The target is the ATP-dependent Clp protease adapter protein ClpS.

Target sequence: MNNDVEFAQDLDVKIDELIDQKITEPSKYKVIFFNDDATPMDWVIEVLVGIFKHSAESAEKVMVQIHTEGSGTVGIYTYEVAEQKAVEATTASRERGYPLQIKVEEE

Starting nanobody, numbered sequentially along the chain: QLQLVESGGGLVQAGGSMRLSCAASGFNKYIDIGWHRQAPGKQRELVAKILLDVTNYDDSVKGRFTISRDNTKNTVYLQMNSLKVEDTAVYYCAAKEGLGPDLWGYWGQGTQVTVSS

Backbone model:
């Protein structure tokens, strides 16, 4: 009777450890900006610094990449953080009438 | 008020040098500024452009022309060296504020460059 209970508890602990390992290694997601002819480049700098926490220098490099190459990755986060930042940046852009397109893709 | 005013054009002998200036007023530093040219009977073509410290050149002028920017004067320069008769054209300064590459929304009136043999 006691041995059956101890065996069942040991198995449950091992299952919990496997679940915890899988939970603690989440996938990473890229936030990607796409260029367009209506969104001002200075707005993109403001968003990169304010929402994505780039330095001014880093924001300038990423903005130039988006401008010249059509798109650029602005950050890599967990899914929930990437979506939160993408929604925040999209909402702020639309409030000003800018069509900036932002996507979240698994890395 | 957003304005682009070109200056510095004129007549020069082949092999000579000339500097064009584009005074840009009312623009912030996050604007792409480019020099375009149009020879008689030809389509207007981009010659060189600058955004911040990043420059790009048409292959036909690479190594001979240099674009630069002086933010304290709000002026973009095109230094043209080793000029050829084929460089004869009206040179236009243009600017865009938009994130994409396609539409140049602001244009100067142009300055004539004539290279004689």
């Amino acid at each position: 009777m006691n041995n059956d209970v101890e065996f069942a508890q040991d198995l449950d602990v091992k299952i919990d450890e496997l679940i915890d390992q899988k939970i603690t290694e989440p996938s990473k997601y890229k936030v990607i900006f796409f260029n367009d002819d209506a969104t001002p480049m200075d707005w993109v700098i403001e968003v990169l610094v304010g929402i994505f926490k780039h330095s001014a220098e880093s924001a300038e490099k990423v903005m130039v990449q988006i401008h010249t190459e059509g798109s650029g990755t602005v950050g890599i986060y967990t899914y929930e953080v990437a979506e939160q930042k993408a929604v925040e940046a999209t909402t702020a852009s639309r409030e000003r009438g800018y069509p900036l397109q932002i996507k979240v893709e698994e890395e | 008020q957003l304005q682009l005013v070109e200056s510095g054009g004129g007549l020069v002998q082949a092999g000579g040098s000339m500097r064009l200036s584009c005074a840009a007023s009312g623009f912030n530093k996050y604007i792409d500024i480019g020099w375009h040219r149009q020879a008689p009977g030809k389509q207007r073509e981009l010659v060189a452009k600058i955004l911040l410290d990043v420059t790009n050149y048409d292959d036909s002028v690479k190594g001979r022309f240099t674009i630069s920017r002086d933010n304290t004067k709000n002026t973009v320069y095109l230094q043209m060296n080793s000029l050829k008769v084929e460089d004869t054209a009206v040179y236009y300064c243009a600017a865009k504020e938009g994130l994409g590459p396609d539409l140049w929304g602001y244009w100067g009136q142009g300055t004539q460059v004539t290279v004689s043999s």

Every structure and binding outcome here comes from prediction, and nothing has been measured.

The first step is L99Y, in the binder's CDR3, and predicted affinity is much lower. The leucine rests against target N35, T39, V44 and I66, while its backbone hydrogen bonds to D36, T39 and H67. With tyrosine, the binder cannot be placed reliably. A rigid, hydroxyl-tipped ring may be too large for this pocket. The starting design remains the parent sequence, the best so far and the base for each new mutation.

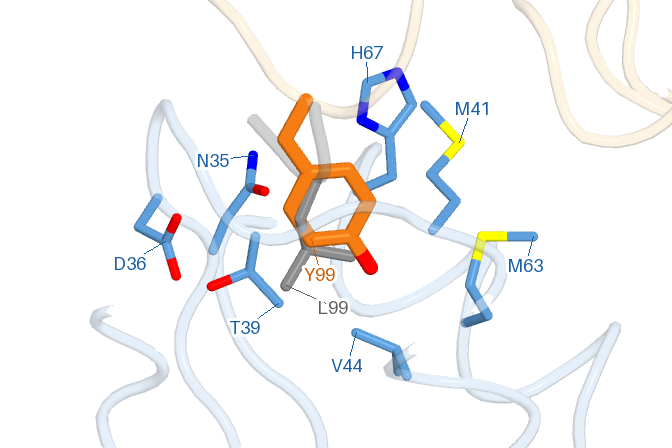
L99Y, with the old side chain gray, the new one orange, and target residues including N35, V44 and H67 blue. Only one of the repeated predictions is pictured each time, with dashes for its possible hydrogen bonds; the discussion ignores those that don't recur across predictions.

L99I leaves predicted affinity about the same. Isoleucine preserves the backbone hydrogen bonds and contacts target N35, D36, M41, V44, M63, I66 and H67. The pocket seems to accept either aliphatic side chain of this size, but touching more residues brings no clear gain, so L99 stays.

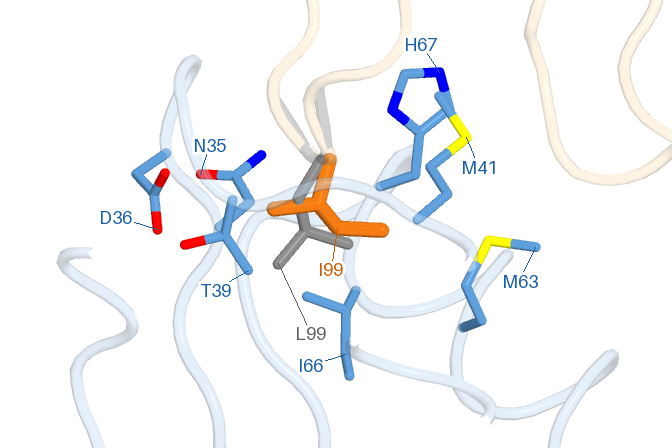
L99I among target residues including M41, M63, I66 and H67.

In CDR1, Y30V lowers predicted affinity sharply. The tyrosine lies across target M41, D42, I45 and E60 and hydrogen bonds to E60, whereas the valine variant has no dependable docked structure. Valine probably cannot span these helical residues, and it has no hydroxyl to offer the glutamate. Y30 is retained.

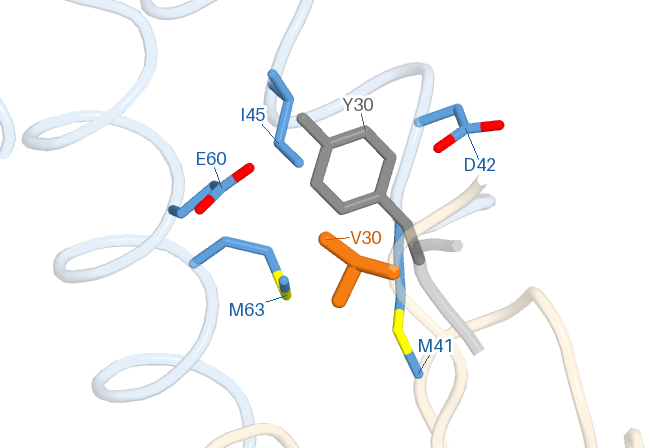
Y30V beside target M41, D42, I45 and E60.

With D102G in CDR3, predicted affinity is much higher. The aspartate only grazes target D37, while the glycine makes a backbone hydrogen bond to it. Binder L103 loses its packing against D37. Glycine may both relieve repulsion between neighboring carboxylates and let the loop bend into a hydrogen-bonding position. This variant becomes the parent sequence.

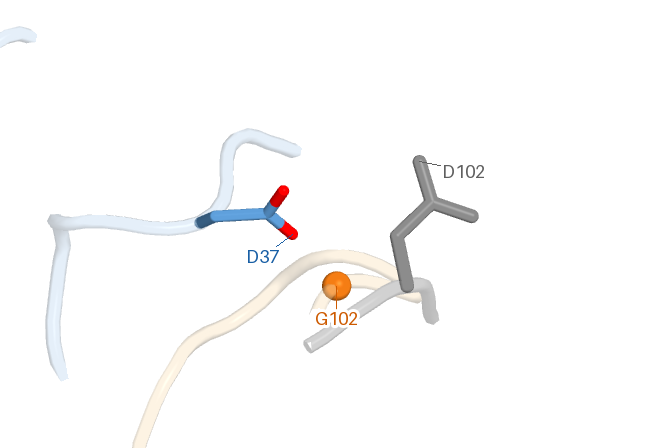
D102G next to target D37.

Y30M gives a far lower predicted affinity and is discarded. No trustworthy complex emerges to compare with the tyrosine's packing and its hydrogen bond to target E60. Methionine is longer and more flexible than valine, so hydrophobic reach alone appears insufficient. The position likely needs the ring, the hydroxyl or both.

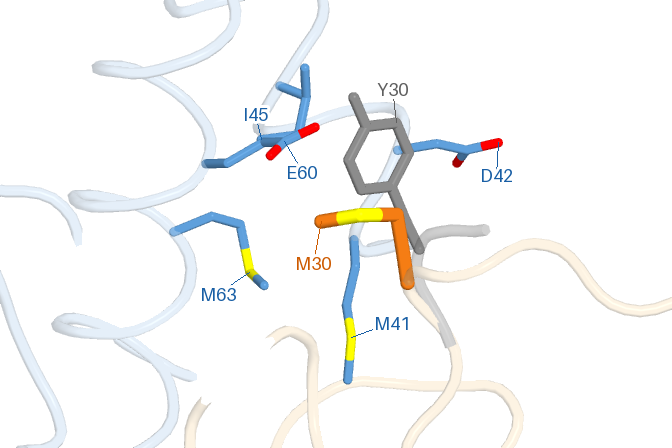
Y30M with target M41, D42, I45 and E60.

The next step combines Y30I, L52Y and L99V, and predicted affinity falls steeply. In the parent sequence, Y30 and CDR2 residue L52 both lean on target E60, while L99 sits among residues including target M41, V44, M63 and I66. The variant's placement is too uncertain for its contacts to be read. Losing Y30 is a plausible cause given the earlier steps, but the mutations are not separated, and all are dropped.

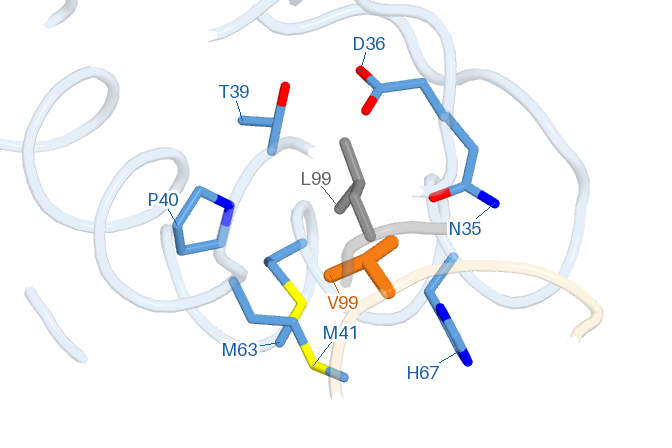
L99V surrounded by target residues including N35, T39, M41 and M63.

After G102P, predicted affinity is much lower. The backbone hydrogen bond to target D37 disappears and proline makes no lasting contact, although binder K96 and L99 gain packing against target H67. Proline is uncharged like glycine, but it restricts the backbone and lacks an amide hydrogen. This suggests that glycine's advantage involves its backbone as well as any relief of charge. G102 stays.

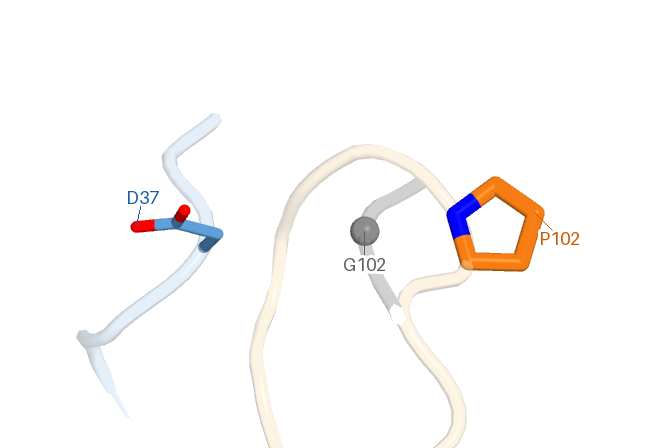
G102P near target D37.

D32E, in CDR1, raises predicted affinity. Both acids hydrogen bond to target H67, but glutamate also packs against it, probably thanks to its extra methylene. Contacts shift in CDR3 too. Binder L99 gains packing with H67 and a backbone bond to target D37, while binder G100 takes over the backbone bond to H67 from L99 and releases target D36. E32 joins G102 in the parent sequence.

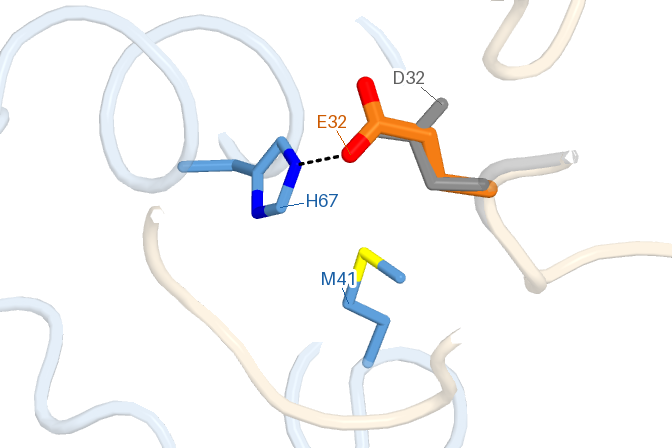
D32E alongside target M41 and H67.

Together, the CDR3 mutations E97P, G98N and G100L make predicted affinity much lower. Binder P97 keeps the backbone bond to target M41, N98 engages target D37 and A38, and the new leucine lies against target D36 and D37. Meanwhile, binder L99 loses packing with target M63 and H67 and moves a backbone bond from D37 to H67. Replacing both glycines while adding a proline may strain the loop around L99, though no single mutation can be blamed. The set is rejected.

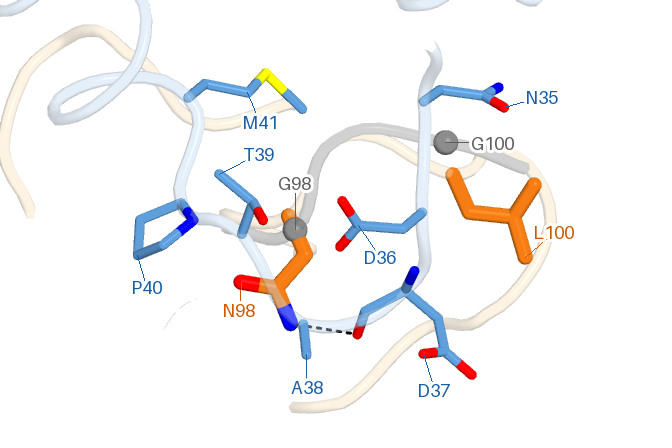
G98N and G100L by target residues including D36, D37 and A38.

Predicted affinity is essentially unchanged by L103V. In this background, neither side chain at this CDR3 position holds a contact with the target, which may explain the indifference. The backbone bonds of binder L99 and G100 switch partners without evident benefit, and L103 remains.

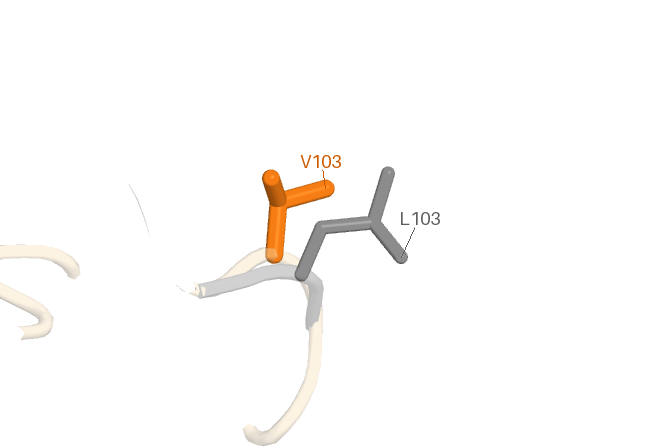
L103V, with no target residue close enough to be drawn.

Combining K96N, E97R and G98S in CDR3 yields higher predicted affinity. Binder position 96 still only brushes target M41 and H67, and 97 keeps its backbone bond to M41. S98 now packs against target D37, which the glycine hardly reached. Nearby, binder P101 gains packing with H67 and G100 regains its backbone bond to target D36. Binder L99 trades its backbone bonds to D36 and D37 for one to H67 and loses packing with M41. The loop may be seated better overall, but the gain belongs to the mutations as a group, and all enter the parent sequence.

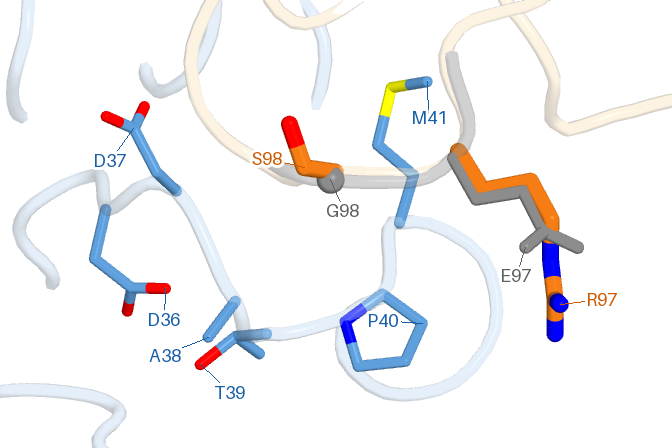
G98S and E97R along the target stretch from D36 to M41.

S98N makes little difference to predicted affinity. Asparagine keeps the packing against target D37 and adds a hydrogen bond to its backbone. Such a bond may only repay the cost of shedding bound water. S98 is kept.

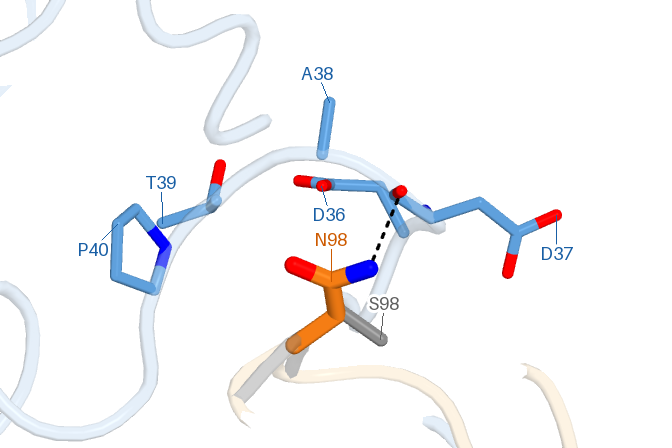
S98N near target D36, D37 and A38.

With S98Y, predicted affinity again holds level. Tyrosine contacts target A38 as well as D37, while binder P101 loses its packing against target H67. Position 98 apparently has room for a ring, unlike its neighbor 99, but gains nothing overall from one. The parent sequence is unchanged.

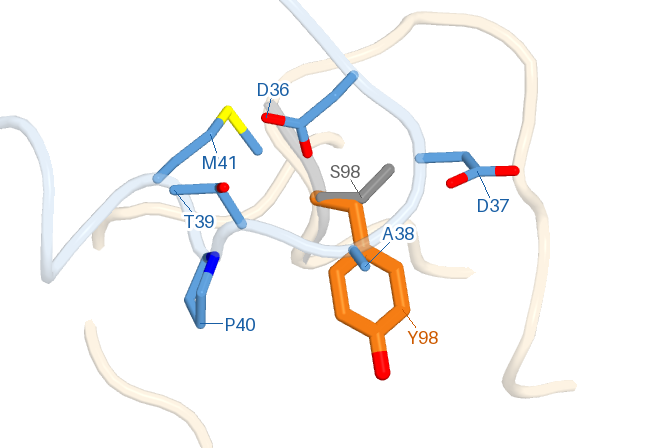
S98Y beside target residues including D37, A38 and P40.

The CDR2 mutation N56D has no appreciable effect on predicted affinity and is not adopted. Neither residue makes a persistent contact, so the added negative charge probably sits too far from the target to matter.

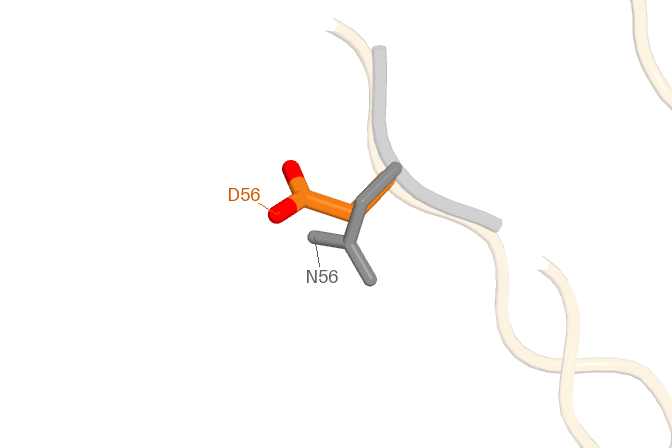
N56D, with no target residue near enough to appear.

For R97L, predicted affinity is about equal to that of the parent sequence, which keeps R97. Leucine makes the same backbone-to-backbone hydrogen bond with target M41 as arginine. This suggests that the positive charge is not needed to sustain the gain from K96N, E97R and G98S.

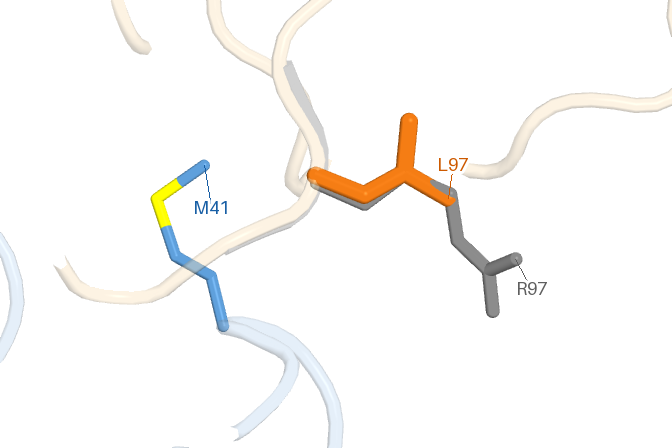
R97L next to target M41.

A step joining N28S, P101E and L103M leaves predicted affinity roughly where it was. Each new residue does what the old one does in the current parent sequence: S28 in CDR1 hydrogen bonds to target D42, E101 packs against target H67, and M103 against target D37. These positions look tolerant, although opposing effects could cancel. None of the mutations is carried forward.

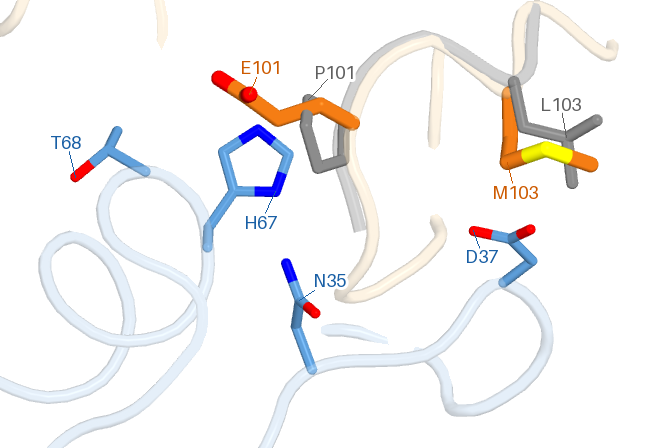
P101E and L103M with target N35, D37, H67 and T68.

When L52H, R97F and P101H are made together, predicted affinity is far lower. Binder position 52 shifts its packing from target E60 to V64, and F97 retains the backbone bond to target M41. H101 hydrogen bonds to the backbone of target H67, replacing the proline's packing. These modest changes do not explain so large a loss or single out a cause, and the variant is set aside.

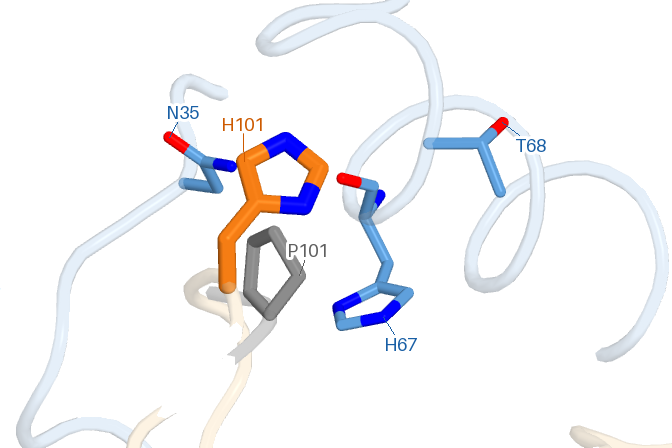
P101H near target N35, H67 and T68.

G100S produces no clear change in predicted affinity. Serine keeps the backbone bond to target D36 and adds side-chain hydrogen bonds to D37 and the D36 backbone. Binder S98 also gains bonds to target D37 and H67, but binder E32 loses its packing against H67. The gains and losses may balance, and G100 stays.

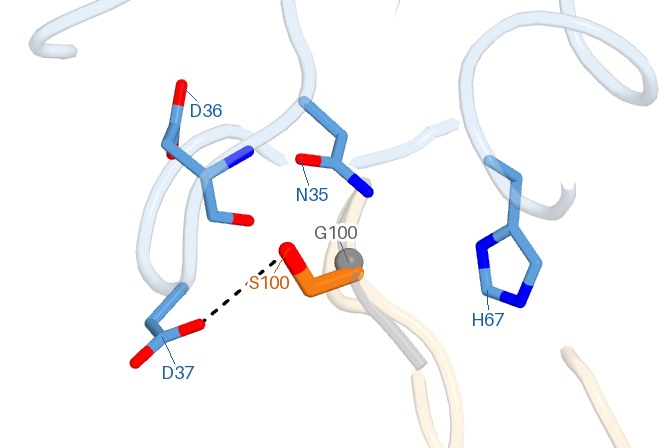
G100S among target N35, D36, D37 and H67.

The best design overall carries D32E, K96N, E97R, G98S and D102G. Its predicted affinity is much higher than that of the starting nanobody, and its interface is modelled with confidence.

Final sequence: QLQLVESGGGLVQAGGSMRLSCAASGFNKYIEIGWHRQAPGKQRELVAKILLDVTNYDDSVKGRFTISRDNTKNTVYLQMNSLKVEDTAVYYCAANRSLGPGLWGYWGQGTQVTVSS

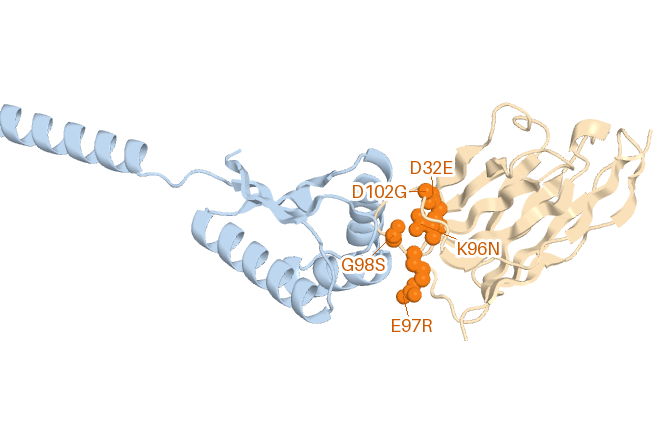
The final complex, with the target pale blue, the binder pale orange and the side chains that differ from the start as orange spheres.

Against ClpS, the predictions favor an aliphatic side chain, leucine or isoleucine, at binder position 99, in the pocket formed by target N35, T39, V44 and I66. They also favor tyrosine at binder position 30, covering target M41, D42 and I45 and hydrogen bonding to E60. Glutamate is preferred to aspartate at binder position 32, facing target H67, and glycine is preferred at 102, beside target D37. Around these, binder K29 forms a salt bridge with target E60, and binder L51 covers target M41, M63, V64 and H67, though neither is tested by mutation.

The rest of CDR3 appears to work largely through its backbone, which hydrogen bonds to target D36, T39, M41 and H67. Binder N96, R97 and S98 are favored as a set, with latitude in the side chains at 97 and 98, while extra hydrogen bonds from 98 or 100 bring no predicted gain. The predictions argue against tyrosine at 99, valine or methionine at 30, and aspartate or proline at 102. They also disfavor E97P with G98N and G100L, and L52H with R97F and P101H, although the responsible mutations within those combinations remain unknown.